Scientist: The target is the yeast cell wall synthesis Kre9/Knh1-like N-terminal domain-containing protein from Rasamsonia.

Target sequence: MRFFQSLAAVAAFCSSALALTVTSPTAGDIWDFSTPKDIRFQANPNDPPVVSIILIQPRSNWQTKLADNVNVTEGHYTTQPNPSVPNGKGYVIELTDGNGEVAHSAPFTVQKGLNKYLHCGYLE

Starting nanobody, numbered sequentially: QVQLVESGGGLVQAGGSLRLSCAASGRTSSIASMGWFRQAPGKERESVAAIYRRLDFTHYADSVKGRFTISRDNSKNTVYLQMNSLKPEDTAVYYCAASKGLALGKSGDVDYWGQGTQVTVSS

Colleague: All structures and substitution effects here are computed predictions, not measurements.

Scientist: The first round is H59Q, in the binder's CDR2. H59 packs against target R59 and N61, hydrogen-bonding to the former's backbone and to the latter. How does binding compare with the start?

Colleague: It is predicted to be far worse, with no reliable placement on the target. Glutamine can hydrogen-bond too, so the ring's shape may matter. H59 stays.

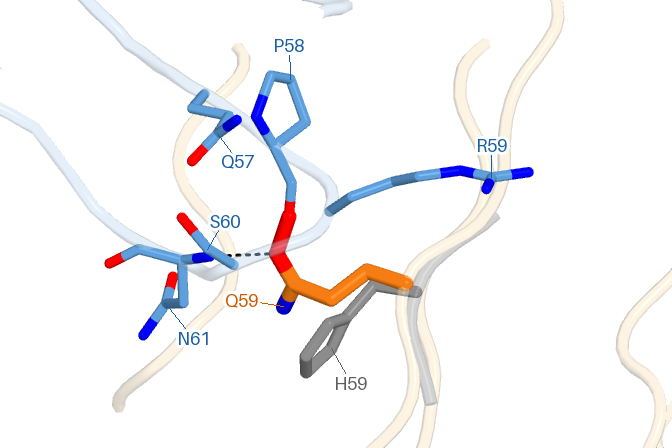
H59Q near target R59 and N61, with the old side chain gray, the new one orange and target residues blue. In every panel, a dashed line is a polar contact in that particular model; the text goes by what most predictions agree on, which may be fewer bonds.

Scientist: D56P replaces a CDR2 aspartate that grazes target R59. Is complex formation favoured?

Colleague: Strongly favoured, in the prediction. Proline only brushes target P107, but binder L55 now packs against that residue. Proline probably stiffens the loop in a useful shape. This becomes the best design so far.

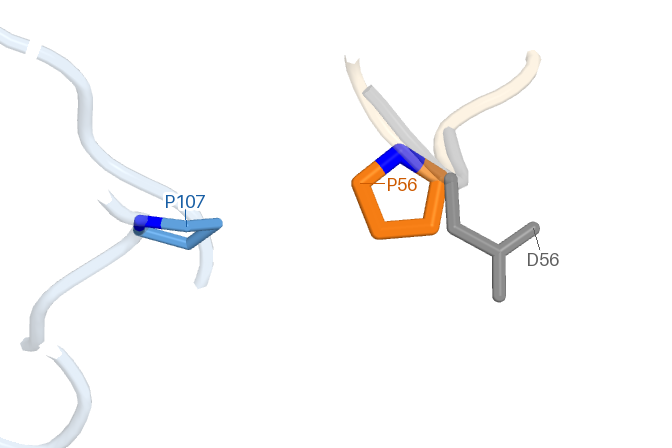
D56P beside target P107.

Scientist: In CDR3, A103 lightly touches target I56 and Q63, and G105 skims target N61. Should A103L+G105N go into affinity maturation?

Colleague: No, it seems to undermine predicted binding severely, and no dependable complex emerges. Either substitution could be responsible.

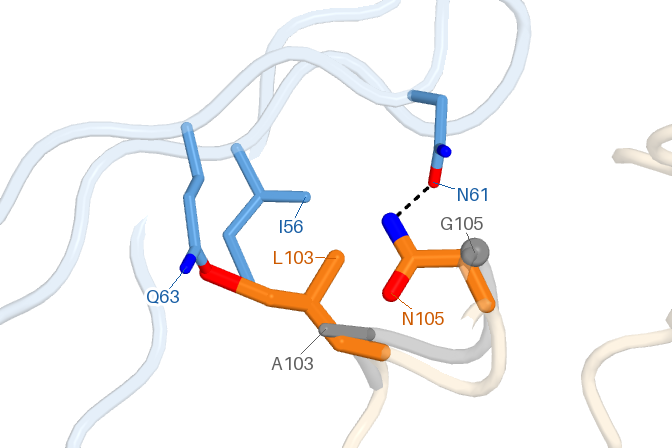
A103L+G105N with target I56, N61 and Q63.

Scientist: Next is L55I+G105F. L55 rests on target V92, H104 and P107, while G105 has only that faint contact with N61. How does it compare with the best design so far?

Colleague: It is expected to bind worse. F105 packs against target I56, P58, N61, W62 and Q63, but I55 only grazes target P58, V92 and H104. The added contact may not repay the looser CDR2 packing. We keep neither.

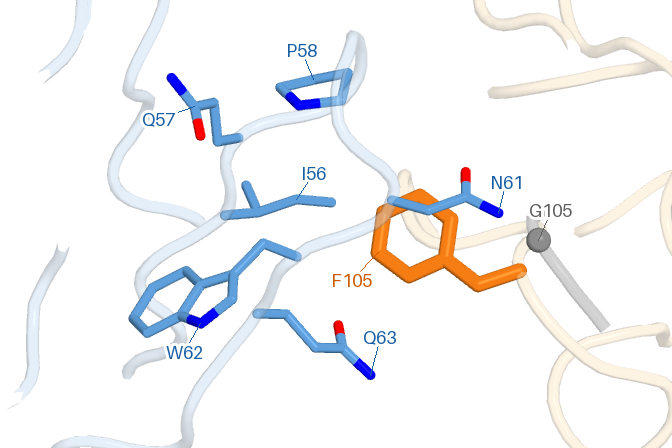
G105F among target I56, P58, N61, W62 and Q63.

Scientist: CDR3's L102 packs against target I56, E94 and E101, and its backbone hydrogen-bonds to E94. Does L102H favour the complex?

Colleague: The prediction strongly disfavours it and leaves the binder's position uncertain. A flat, polar ring probably fits this spot less well than leucine, which stays.

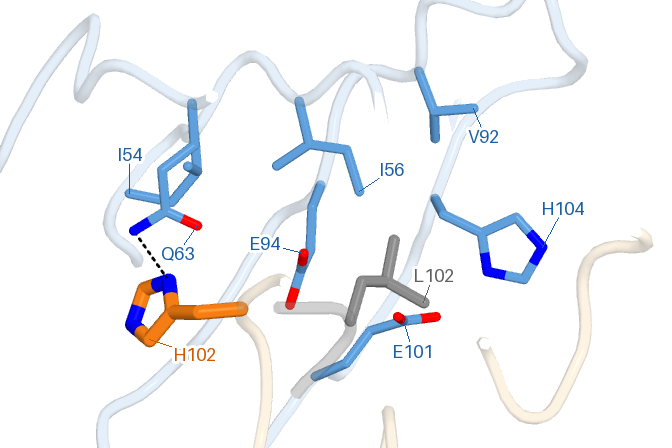
L102H near target I56, E94 and E101.

Scientist: Would you take L55F forward? It replaces the leucine lying on target V92, H104 and P107.

Colleague: No, modelled binding falls sharply, with no convincing arrangement of the two proteins. Phenylalanine is also hydrophobic, but may be too bulky here.

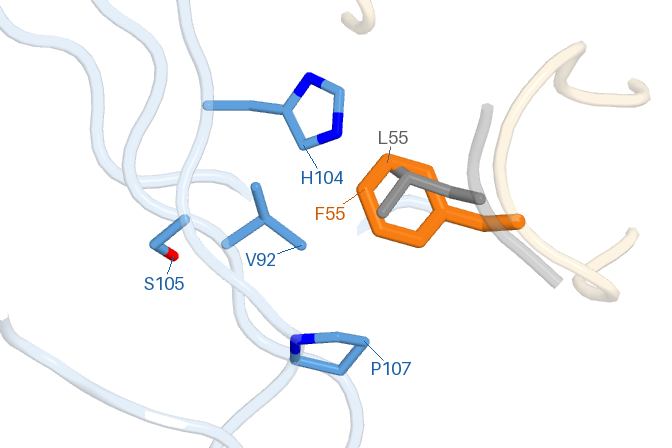
L55F facing target V92, H104 and P107.

Scientist: P56 just brushes target P107. How does the binder compare after P56E?

Colleague: Predicted binding is much worse. Glutamate makes no lasting target contact, and binder L55 loses its packing on target V92. That fits the idea that proline positions its neighbour, so we retain it.

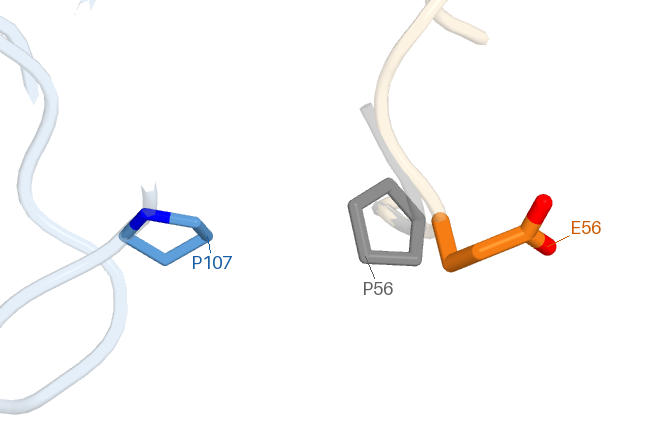
P56E beside target P107.

Scientist: CDR2's F57 covers target P58, R59, G90 and P107, while A103 grazes target I56 and Q63. Is the complex favoured by F57M+A103T?

Colleague: It is predicted to be disfavoured. T103 packs against and hydrogen-bonds to Q63, but M57 no longer reaches G90. Binder K100 also loses a hydrogen bond to target N99's backbone, and binder L102 its packing on target E101. Those losses may outweigh the gain, and the pair is dropped.

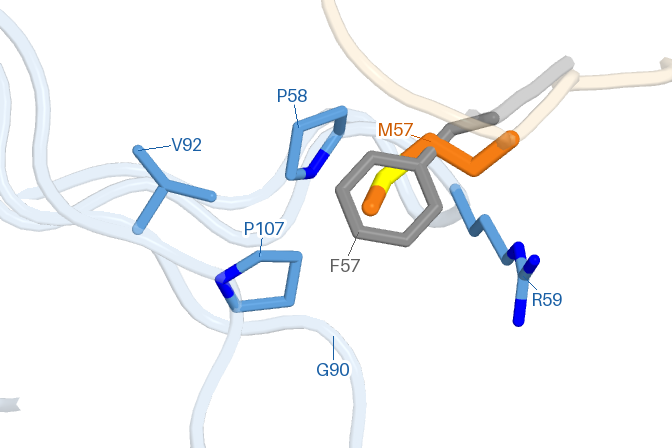
F57M with target P58, R59, G90 and P107.

Scientist: L102Q+G105P changes the leucine on target I56, E94 and E101, and the glycine skimming target N61. Does it belong in affinity maturation?

Colleague: No, it looks very damaging to predicted binding, and the docking becomes unreliable. Glutamine may weaken hydrophobic packing, or proline may distort CDR3.

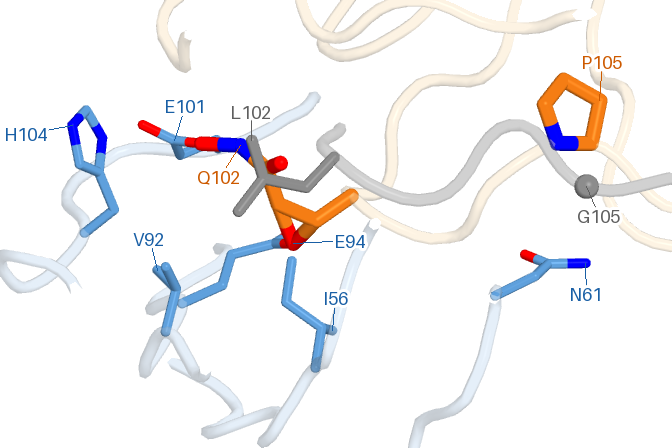
L102Q+G105P near target I56, N61 and E94.

Scientist: CDR2's Y52 packs on target P58 and hydrogen-bonds to its backbone, and L55 lies on target V92, H104 and P107. How does Y52T+L55I compare?

Colleague: It is expected to bind comparably. T52 keeps the packing without the hydrogen bond, and I55 holds V92 and H104 but not P107. Binder L102 trades target E101 for V92. The tyrosine's bond thus appears dispensable in this combination, but the best design so far stands.

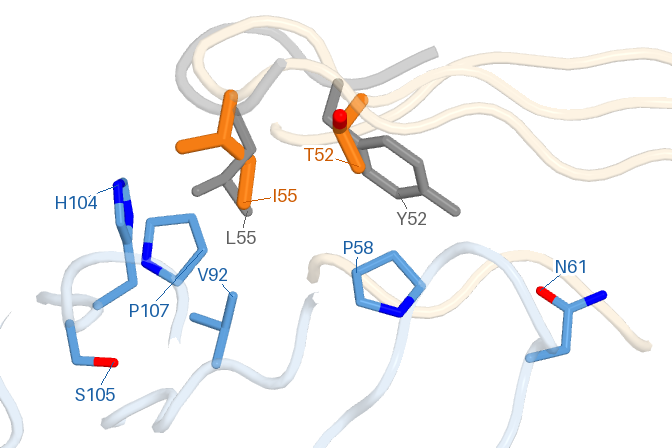
Y52T+L55I with target P58, V92 and H104.

Scientist: What about P56D+L102P? P56 lightly touches target P107, and L102 packs on target I56, E94 and E101, with its backbone bonded to E94. Favoured or disfavoured?

Colleague: Heavily disfavoured in the prediction, with no trustworthy complex. It undoes the helpful D56P, and proline at 102 lacks a backbone NH to donate to glutamate. Both could contribute, and neither is kept.

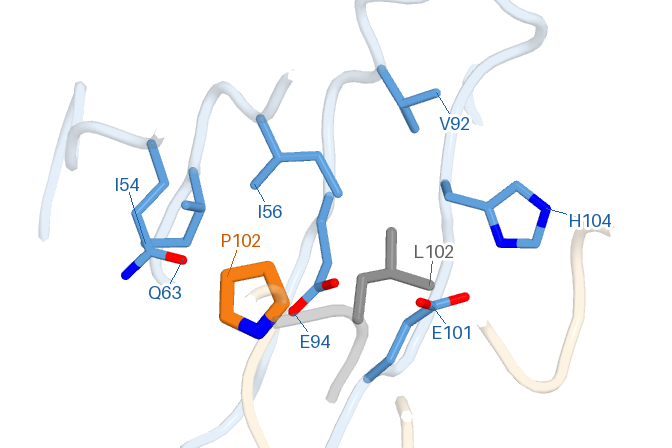
L102P near target I56, E94 and E101.

Scientist: Should we adopt L55S+G105Y, replacing the leucine on target V92, H104 and P107 and the glycine near target N61?

Colleague: No, expected binding drops steeply, and the binder finds no clear seat. Serine offers little hydrophobic surface, though the bulky tyrosine may share the blame.

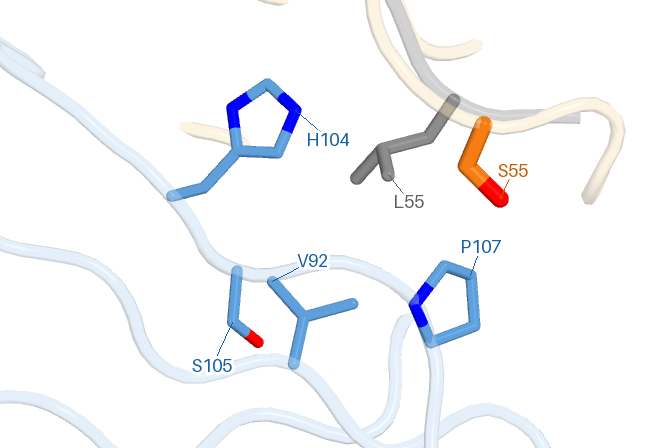
L55S, laid onto the earlier design's pose, by target V92, H104 and P107.

Scientist: CDR1's A32 packs against target E101, and L55 against target V92, H104 and P107. How does A32I+L55F compare?

Colleague: It is predicted to bind far worse, without a credible placement, so we discard it. L55F does that alone, so this says little about A32I.

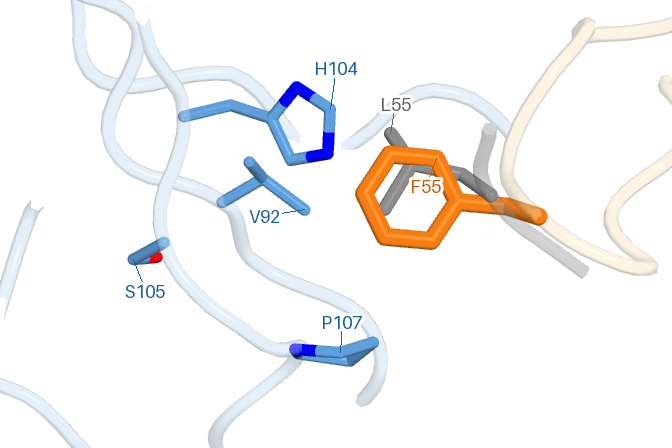
L55F against target V92, H104 and P107.

Scientist: CDR1's S33 has no stable target contact, and CDR3's G101 grazes target E94 and E101. Does S33A+G101N favour the complex?

Colleague: Yes, the computed gain is large. N101 hydrogen-bonds to target E94 and T96 and packs on target G100, although binder K100 loses its bond to target N99's backbone. Asparagine's amide plausibly suits this polar patch. A33 still makes no steady contact, but could help indirectly. Both enter the best design so far.

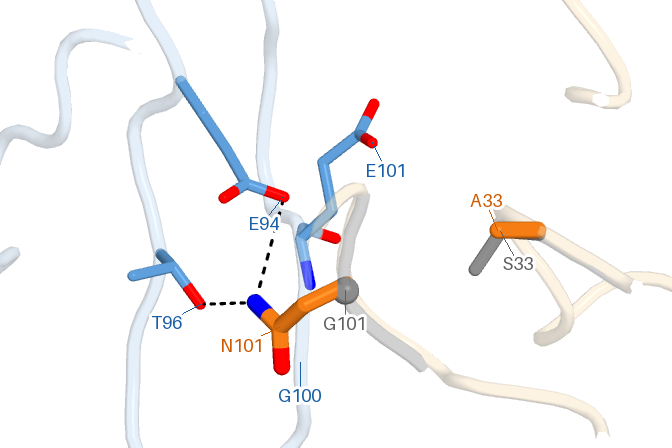
S33A+G101N with target E94, T96, G100 and E101.

Scientist: L102 now packs on target I56, V92, E94 and E101, its backbone still bonded to E94. Is L102Y worth carrying forward?

Colleague: No, predicted binding suffers badly. Tyrosine keeps the backbone bond and hydrogen-bonds to target H104, but leaves I56 and V92. Binder N101 also shifts its packing from target G100 to E94. Leucine's hydrophobic fit seems worth more than the new bond.

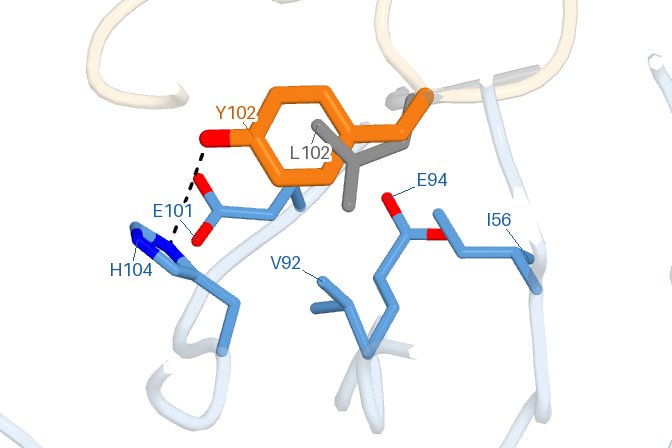
L102Y among target I56, V92, E94, E101 and H104.

Scientist: In CDR3, K100 packs on target N99 and forms a backbone-to-backbone hydrogen bond with target E101, while L104 grazes target N61. How does K100S+L104I compare?

Colleague: Modelled binding is about the same. S100 keeps the backbone bond but not the packing, and I104 has no steady contact. Binder N101 swaps its bond to target E94 for one to target E101's backbone, binder H59 gains target S60, and binder F57 loses target V92. The lysine side chain seems expendable, but we adopt neither substitution.

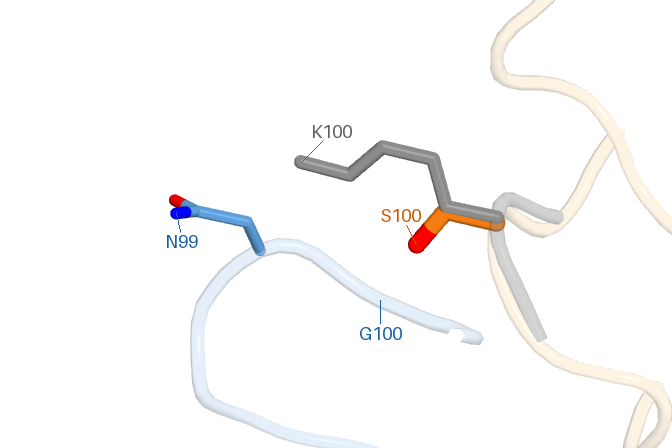
K100S beside target N99 and G100.

Scientist: CDR2's R54 is only in light contact with target E101 and H104. Does R54Y favour the complex?

Colleague: Formation is predicted to be essentially unaffected. Tyrosine packs against H104, while binder F57 loses target V92 and binder N101 again trades target E94 for E101's backbone. The changes may cancel out, and R54 stays.

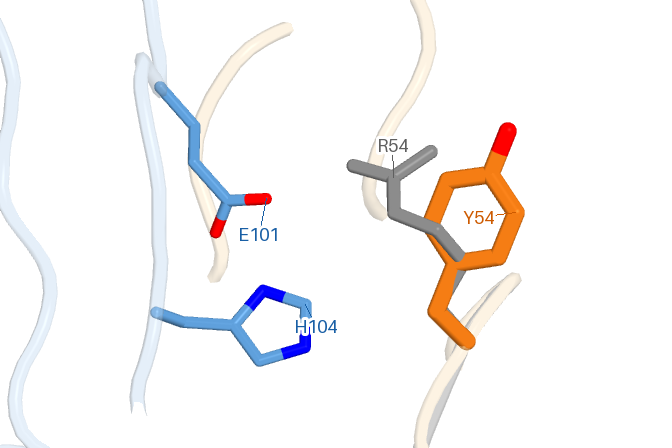
R54Y near target E101 and H104.

Scientist: P56 grazes target R59 and P107, and K100 packs on target N99 with its backbone bonded to target E101. Should P56V+K100Y go into affinity maturation?

Colleague: No, predicted binding is far weaker, and the complex is too uncertain to interpret. Losing proline's restraint is a plausible cause, but tyrosine's effect cannot be separated from it.

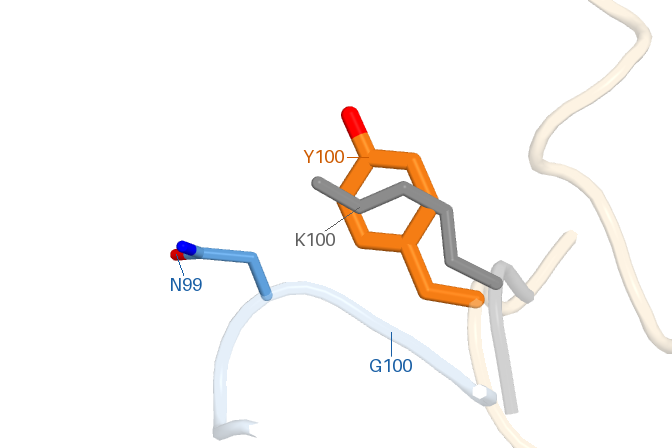
K100Y beside target N99 and G100.

Scientist: Which design is best overall?

Colleague: The one carrying S33A+D56P+G101N. It has a confidently modelled interface and is predicted to bind far better than the start.

Its sequence is: QVQLVESGGGLVQAGGSLRLSCAASGRTSSIAAMGWFRQAPGKERESVAAIYRRLPFTHYADSVKGRFTISRDNSKNTVYLQMNSLKPEDTAVYYCAASKNLALGKSGDVDYWGQGTQVTVSS

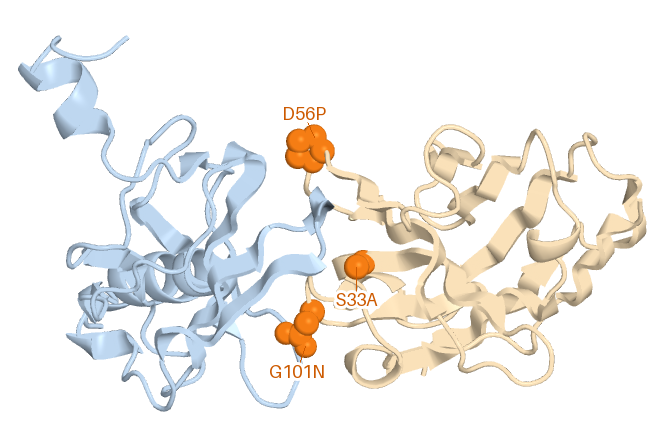
The final complex, with the target pale blue, the binder pale orange and the side chains that differ from the start as orange spheres.

Scientist: So what does this target want from a binder?

Colleague: The predictions favour a well-fitted hydrophobic core with polar contacts around it. In CDR2, that means a medium aliphatic side chain at 55 against target V92, H104 and P107, with proline at 56 apparently positioning it. Phenylalanine at 57 covers target P58, R59, G90, V92 and P107, and histidine at 59 hydrogen-bonds to target R59's backbone and N61.

In CDR3, they favour leucine at 102 against target I56 and V92, with backbone bonds from binder 102 to target E94 and from binder 100 to target E101. Asparagine at 101, tested only alongside A33, reaches target E94 and T96.

Binder positions 52, 54, 100 and 104 tolerate some change. The predictions argue against phenylalanine at 55, histidine or tyrosine at 102, glutamine at 59 and acidic residues at 56. Every variant replacing binder G105 also fares worse, though always with another substitution present.